Designing a nanobody against a Methylobacillus DUF3240 protein

A tryptophan, with an aspartate just before it in the same helix, is the landmark of this site on a DUF3240 domain-containing protein from Methylobacillus. That helix leads into a proline-containing loop, and a second, largely polar helix lies nearby.

Target sequence: MSHTLIQLVVADRLEEAVIDWLLHYPQPLVFETGEVRQYGQPLHSLKEKVAGCRQQVLFTLELPSGQVDDLRSGLYQHFSTELVRFRAMKLE

Starting nanobody (VHH): QVQLVESGGGLVQAGGSLRLSCAASGFTSRNANRYWYRQAPGKEREWVAAISPGGSFTRYADSVKGRFTISRDNAKNTVYLQMNSLKPEDTAVYYCNVRTYERDAPAEDYWGQGTQVTVSA

Here is the predicted structure of the unmutated complex.
Amino acid sequence: MSHTLIQLVVADRLEEAVIDWLLHYPQPLVFETGEVRQYGQPLHSLKEKVAGCRQQVLFTLELPSGQVDDLRSGLYQHFSTELVRFRAMKLE
Amino acid sequence: QVQLVESGGGLVQAGGSLRLSCAASGFTSRNANRYWYRQAPGKEREWVAAISPGGSFTRYADSVKGRFTISRDNAKNTVYLQMNSLKPEDTAVYYCNVRTYERDAPAEDYWGQGTQVTVSA
Repeated sequence: MSHTLIQLVVADRLEEAVIDWLLHYPQPLVFETGEVRQYGQPLHSLKEKVAGCRQQVLFTLELPSGQVDDLRSGLYQHFSTELVRFRAMKLE
Repeated sequence: QVQLVESGGGLVQAGGSLRLSCAASGFTSRNANRYWYRQAPGKEREWVAAISPGGSFTRYADSVKGRFTISRDNAKNTVYLQMNSLKPEDTAVYYCNVRTYERDAPAEDYWGQGTQVTVSA
């Protein structure tokens, strides 16, 4: 059974909501979170301009590859792709 | 304005079967996580089963594993609970639930009105 590594890059203000969604997902999920700073895009808010970056939260979890599309589609029923970025890498 | 309507409850003898339905309306997502809970008289509401948006994963409380099957029909926005080998201990009001997420707001739970299941010895 192949597994896929999933990363979610989540807008700071959505961290609690995404945590709650993952904790209520029907499959038991183990995930890690970490603060990340995003550089290289235009910054618009005063908070971002003072910090020189956009603060976000990185989520990391593994999932059997056959279940990835289900989780992704369910996640995006509730959260926008602008605020929650989904990355997937199949593991061998 | 999420609305959930359960149906299919009734009186059944031990060892029998029932199929519950939960039709949902009033939300734009067709693929939310869906849940069944139950509450027996004098007890706290307890989780029974869950199904992922595409149906690829299901999970059950230990007390119902092997006897209950959750399924969904996303075209009808409906979730089902097939209950086999029923026991008197399964007697409860059964509720379906969906948990929604709004931008910049706390998660919200929506519940149906419930359907009574009574299992006689």

All structures and binding outcomes here were predicted by computer, not measured. Residues are numbered sequentially along each chain, without an antibody scheme. Every mutation was made in the nanobody, on the incumbent, meaning the best design so far. The starting design had no reliable pose on the target.

The first variant, S52E/F57Y in CDR2, gave a predicted loss. It added a negative charge and a hydroxyl to the loop, but neither it nor its parent docked convincingly, so no contacts explained the difference.

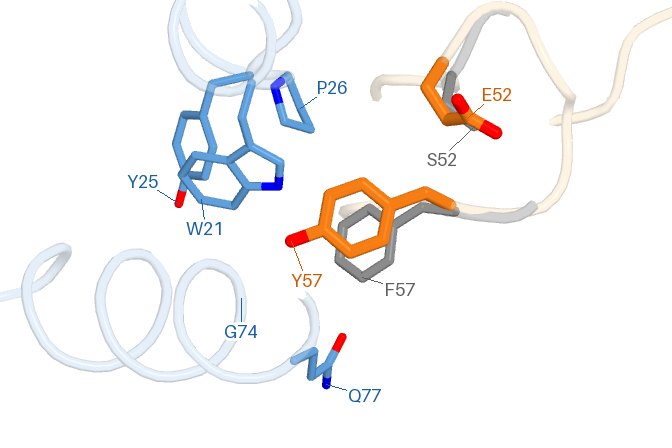
S52E/F57Y near target W21, Y25, P26, G74 and Q77, with the old binder laid onto the new pose; in close-ups, old side chains are gray, new ones orange and target residues blue. Only one of the repeated predictions is pictured each time, with dashes for its possible hydrogen bonds; only those that persist from model to model count as bonds in the text.

S52K/P53Y also brought a predicted loss. It put two larger side chains into CDR2 and removed a proline that may have shaped the loop. The pose remained uncertain, and the two effects could not be separated.

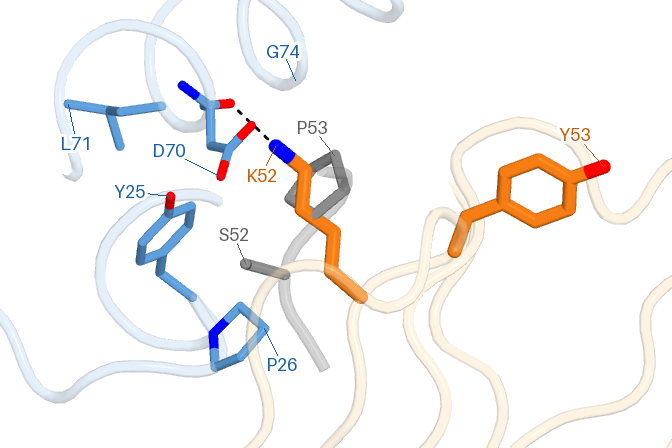
S52K/P53Y with target Y25, P26, D70, L71 and G74.

With R59H/R99F, the prediction was again a loss. Arginines in CDR2 and CDR3 gave way to rings with little or no charge, and there was still no dependable interface to interpret.

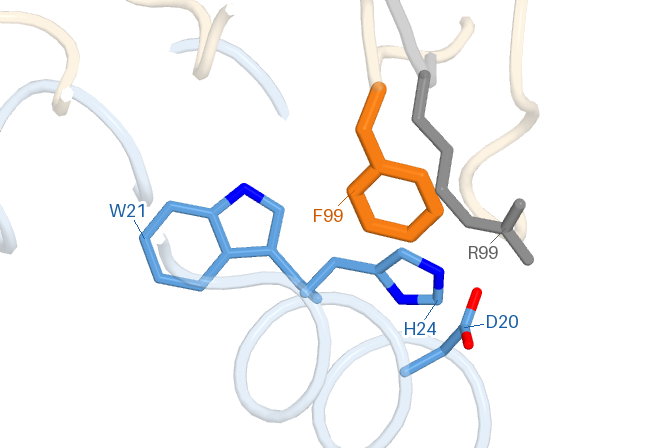
R99F with target D20, W21 and H24.

R103G left the prediction essentially unchanged. Removing this long, charged CDR3 side chain did not settle the pose, and the starting design remained the incumbent.

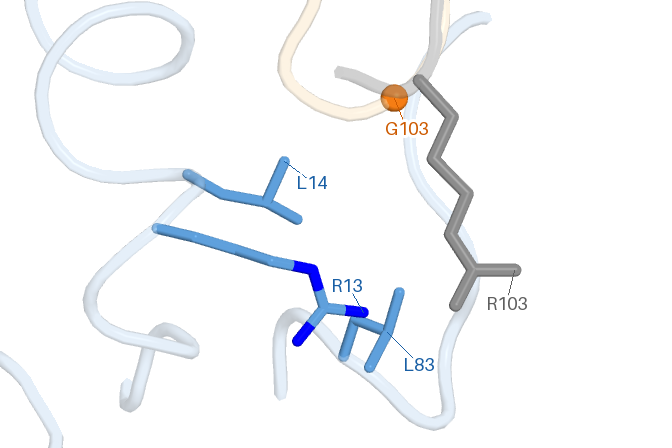
R103G with target R13, L14 and L83.

N31L, in CDR1, produced a large predicted gain and became the incumbent. The nanobody now had a defined pose, with the leucine resting against S73 and Q77 on the target's second helix. Leucine can cover the methylene groups of such polar residues, which may have helped seat the loop, though that contact alone hardly accounted for so large a change.

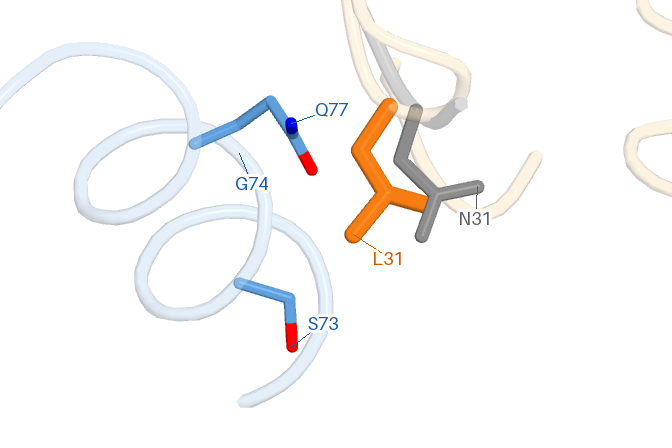
N31L with target S73, G74 and Q77.

Next door, A32L gave a predicted gain and was kept. The alanine had only grazed target H78, and the leucine brushed both Q77 and H78. Meanwhile, binder L31 lost touch with target S73, and binder F57 with target Q67. These contacts did not explain the gain, which may have come from a change in how CDR1 sat.

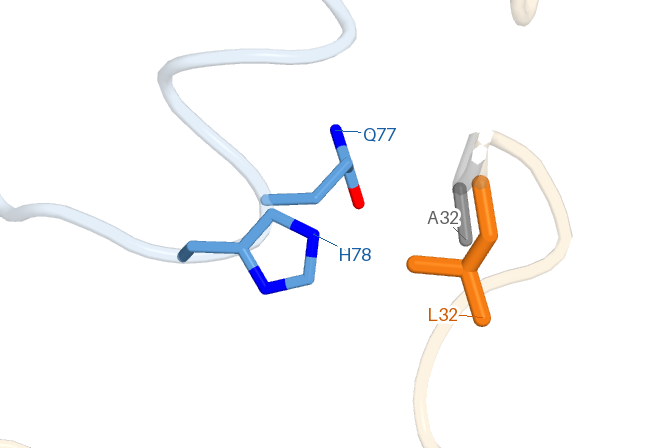
A32L with target Q77 and H78.

A predicted gain followed from F57V, which was also carried forward. The phenylalanine had lain along P26, Q27 and P28 of the target loop. Valine kept P26 and Q27, gave up P28 and picked up Q67 on the second helix. A compact side chain plausibly fitted better between loop and helix than the ring had.

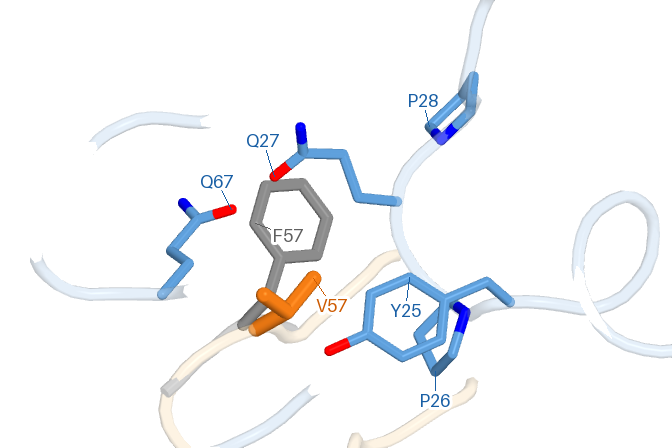
F57V with target Y25, P26, Q27, P28 and Q67.

Y101F, in CDR3, resulted in a predicted loss. The tyrosine had nestled among target A17, D20, W21, H78 and F79, hydrogen-bonding to D20 and to the backbone of W21. Phenylalanine still met D20, W21 and H78, but lost the hydrogen bonds along with A17 and F79. Since only the hydroxyl had been removed, it probably both supplied polar bonding and held the ring in place.

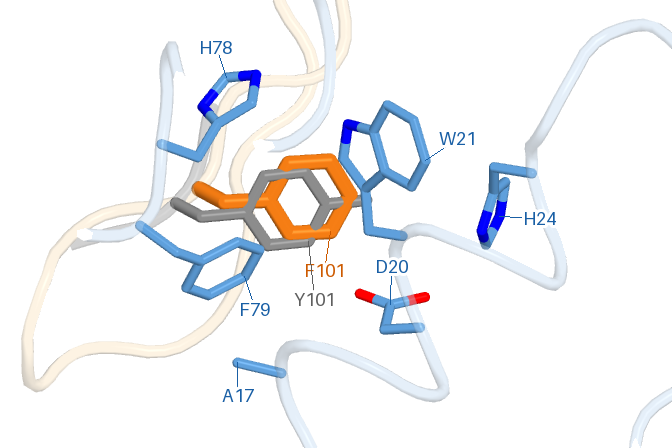
Y101F with target A17, D20, W21, H24, H78 and F79.

For S52K on its own, the predicted loss was large. The serine had sat against target Y25 and hydrogen-bonded to target D70; with lysine, the pose became unreliable. A nearby aspartate might seem to invite a positive charge, but the space apparently suited only a short side chain. The earlier losses in variants carrying glutamate or lysine here were consistent with that reading.

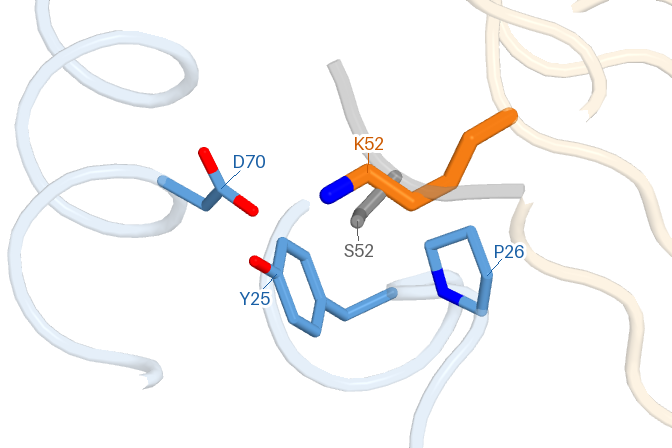
S52K with target Y25, P26 and D70.

L31V/S56N led to a large predicted loss. In CDR1, valine still touched target Q77, and binder L32 came to rest on target H78. In CDR2, S56 had packed against target D70 and bonded to it through both side chain and backbone. Asparagine kept only the backbone bond, and binder G55 lost its own bond to D70. A weakened hold on the aspartate was the likelier cause, although neither mutation was tested alone.

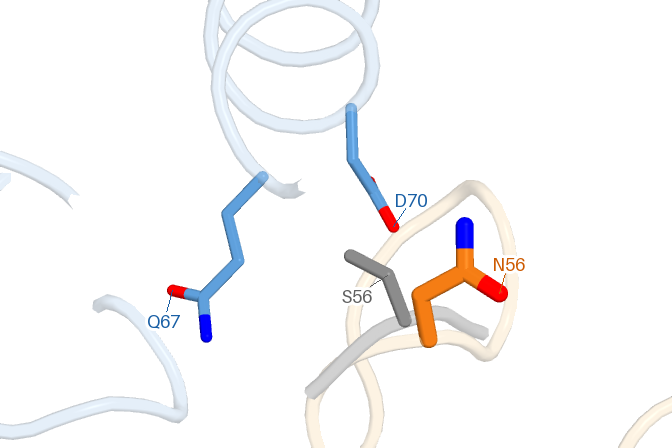
S56N with target Q67 and D70.

R59L/Y101S came out as a predicted loss. The arginine had lain across target P26 and P28, whereas leucine reached only P28. Serine at 101 gave up the tyrosine's hydrogen bonds and nearly all its packing, just skimming target H78. Binder R103 found target F79 and S80, and binder D104 found target L14, but these did not compensate. A hydroxyl without the ring's reach seemed a poor substitute, though R59L may have shared the blame.

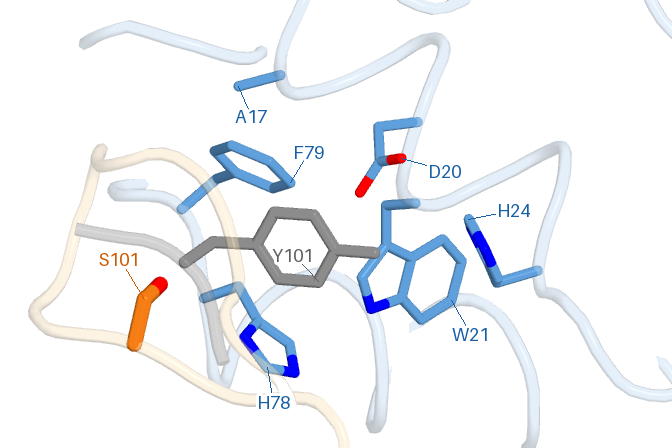
Y101S with target A17, D20, W21, H24, H78 and F79.

The double mutation V57L/R99T caused a large predicted loss, and the nanobody no longer docked reliably. R99 had formed a salt bridge with target D20 and leaned on H24, and threonine has neither the charge nor the length to do the same. Leucine may also have crowded the spot beside target P26, Q27 and Q67 where valine had fitted. Either change could have been responsible.

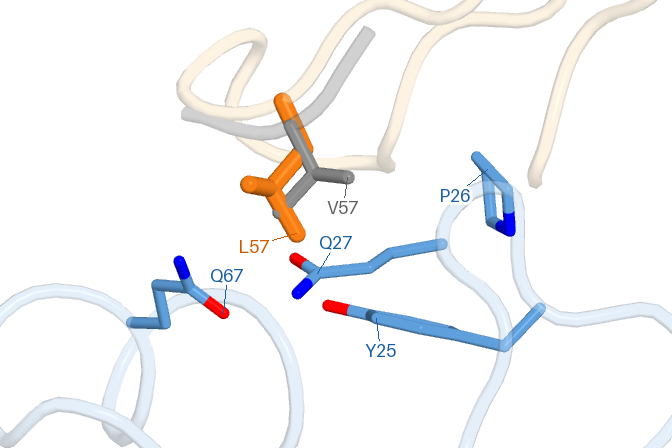
V57L with target Y25, P26, Q27 and Q67.

S56T made no appreciable difference to the prediction, so the incumbent kept its serine. Threonine preserved the packing against target D70 and the side-chain and backbone hydrogen bonds to it. Set beside the asparagine variant, this suggested that a short hydroxyl-bearing residue suited the position, with room for an extra methyl.

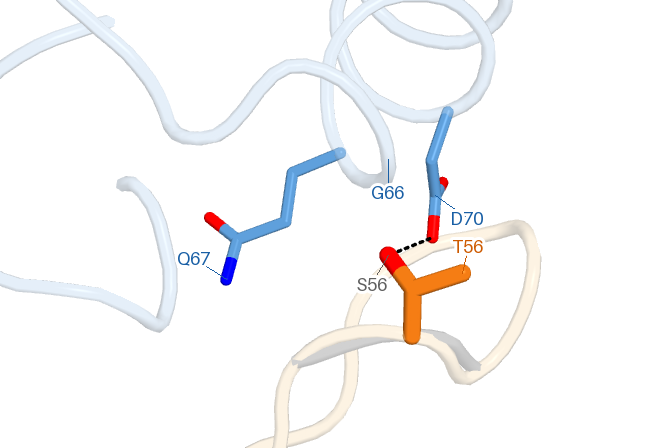
S56T with target G66, Q67 and D70.

The reversion L31N was also neutral in the prediction, and leucine stayed. Asparagine lay against target Q77 just as leucine had. The leucine that mattered so much in the starting design was therefore dispensable here, perhaps because L32 and V57 now supported the pose.

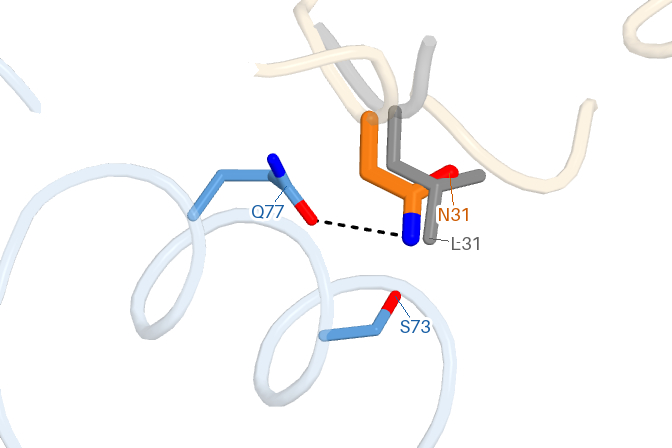
L31N with target S73 and Q77.

S29L/G55S yielded a predicted gain and became the new incumbent. At 29, leucine gave up the serine's hydrogen bond to target Q77 but kept the packing, while the backbone of binder L31 gained a bond to that glutamine. At 55, serine retained the glycine's backbone bond to target D70. Binder S56 also picked up target Q67, and binder P53 lost target G74. Both loops seem to have adjusted, and neither mutation could be credited alone.

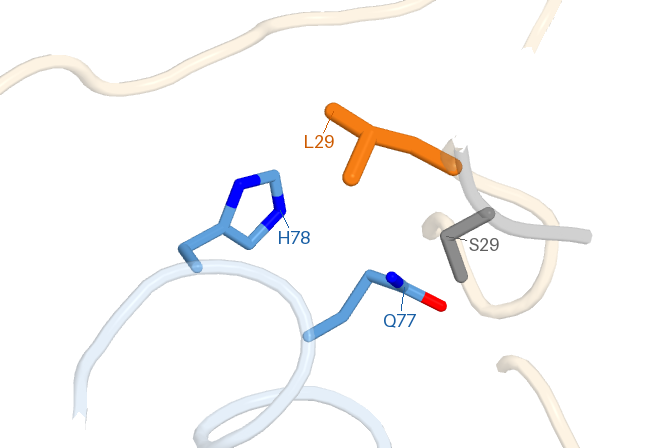
S29L with target Q77 and H78.

A large predicted loss came with S55I. The serine had bonded to target D70 through its backbone, and with isoleucine no trustworthy pose remained. Glycine and serine had both been accommodated, so a bulky, branched side chain probably either distorted this turn or collided with the target helix.

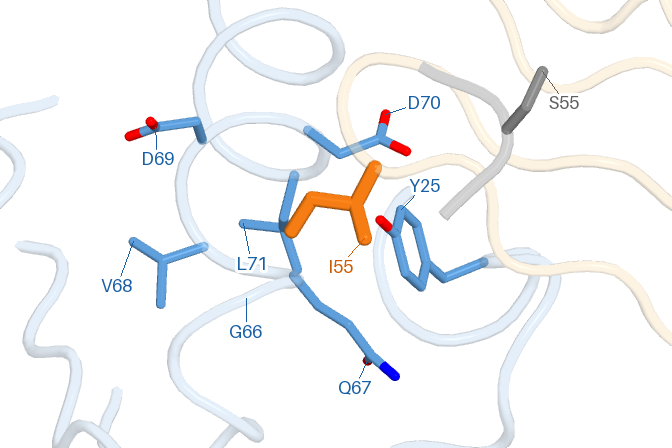
S55I, with the variant laid onto the earlier design's pose, beside target Y25, G66, Q67, V68, D69, D70 and L71.

L31G/P106A registered a predicted loss. L31 had packed against target Q77 and bonded to it through the backbone, whereas glycine made only glancing contact with G74 and Q77. Binder L29 lost Q77 as well. In CDR3, position 106 had no lasting target contact either way, and binder R103 was no longer close to the like-charged target R13. A flexible glycine may have loosened CDR1, although an indirect effect of removing the proline could not be excluded.

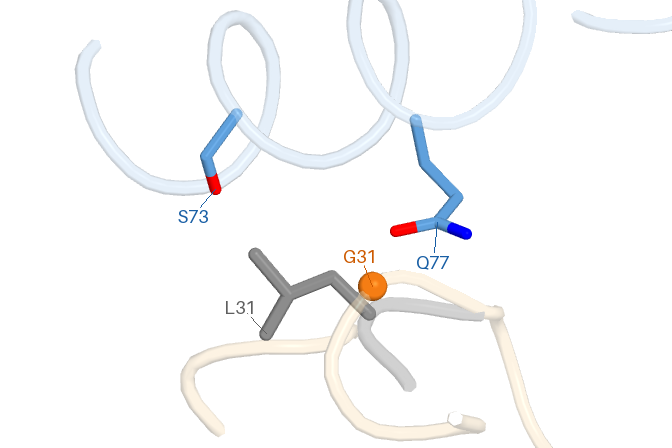
L31G with target S73 and Q77.

The best design overall was the incumbent established by S29L/G55S, carrying S29L/N31L/A32L/G55S/F57V relative to the start. It represented a large predicted gain over the starting nanobody and had a confidently modelled interface.

Final nanobody: QVQLVESGGGLVQAGGSLRLSCAASGFTLRLLNRYWYRQAPGKEREWVAAISPGSSVTRYADSVKGRFTISRDNAKNTVYLQMNSLKPEDTAVYYCNVRTYERDAPAEDYWGQGTQVTVSA

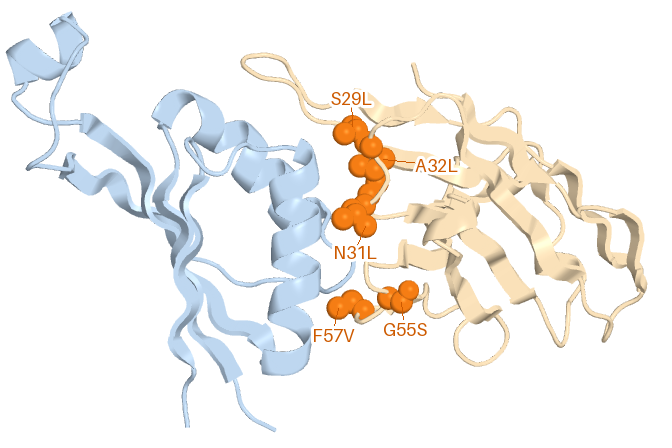
The whole final complex, with the target pale blue, the binder pale orange and side chains that differ from the start shown as orange spheres.

The predictions favor a binder that engages both of the site's aspartates, each in its own way. Around target D20 and W21, they favor tyrosine at binder position 101, supplying both ring and hydroxyl; phenylalanine fell short. Arginine at 99 supplies the salt bridge to D20, though it was never replaced alone. Target D70 is held by a CDR2 turn of small residues: serine at 52, backbone hydrogen bonds from 54 through 56, glycine or serine at 55, and serine or threonine at 56. Lysine at 52 and isoleucine at 55 are the clearest things to avoid, and asparagine at 56 is suspect.

Along the target loop from P26 to P28, the predictions favor compact valine at binder position 57 over phenylalanine, with binder N33, A50 and R59 completing the cover and Y35 bonding to the backbone of target H24. Target Q77 is met by CDR1, through packing from 29 and 31 and backbone hydrogen bonds from 30 and 31, and leucine is preferred to alanine at 32. Leucine or asparagine can serve at 31 once the pose is established, while glycine looks risky. Binder R103 remains near target R13, a possible repulsion, but removing it was tried only before there was a defined pose and brought no predicted gain.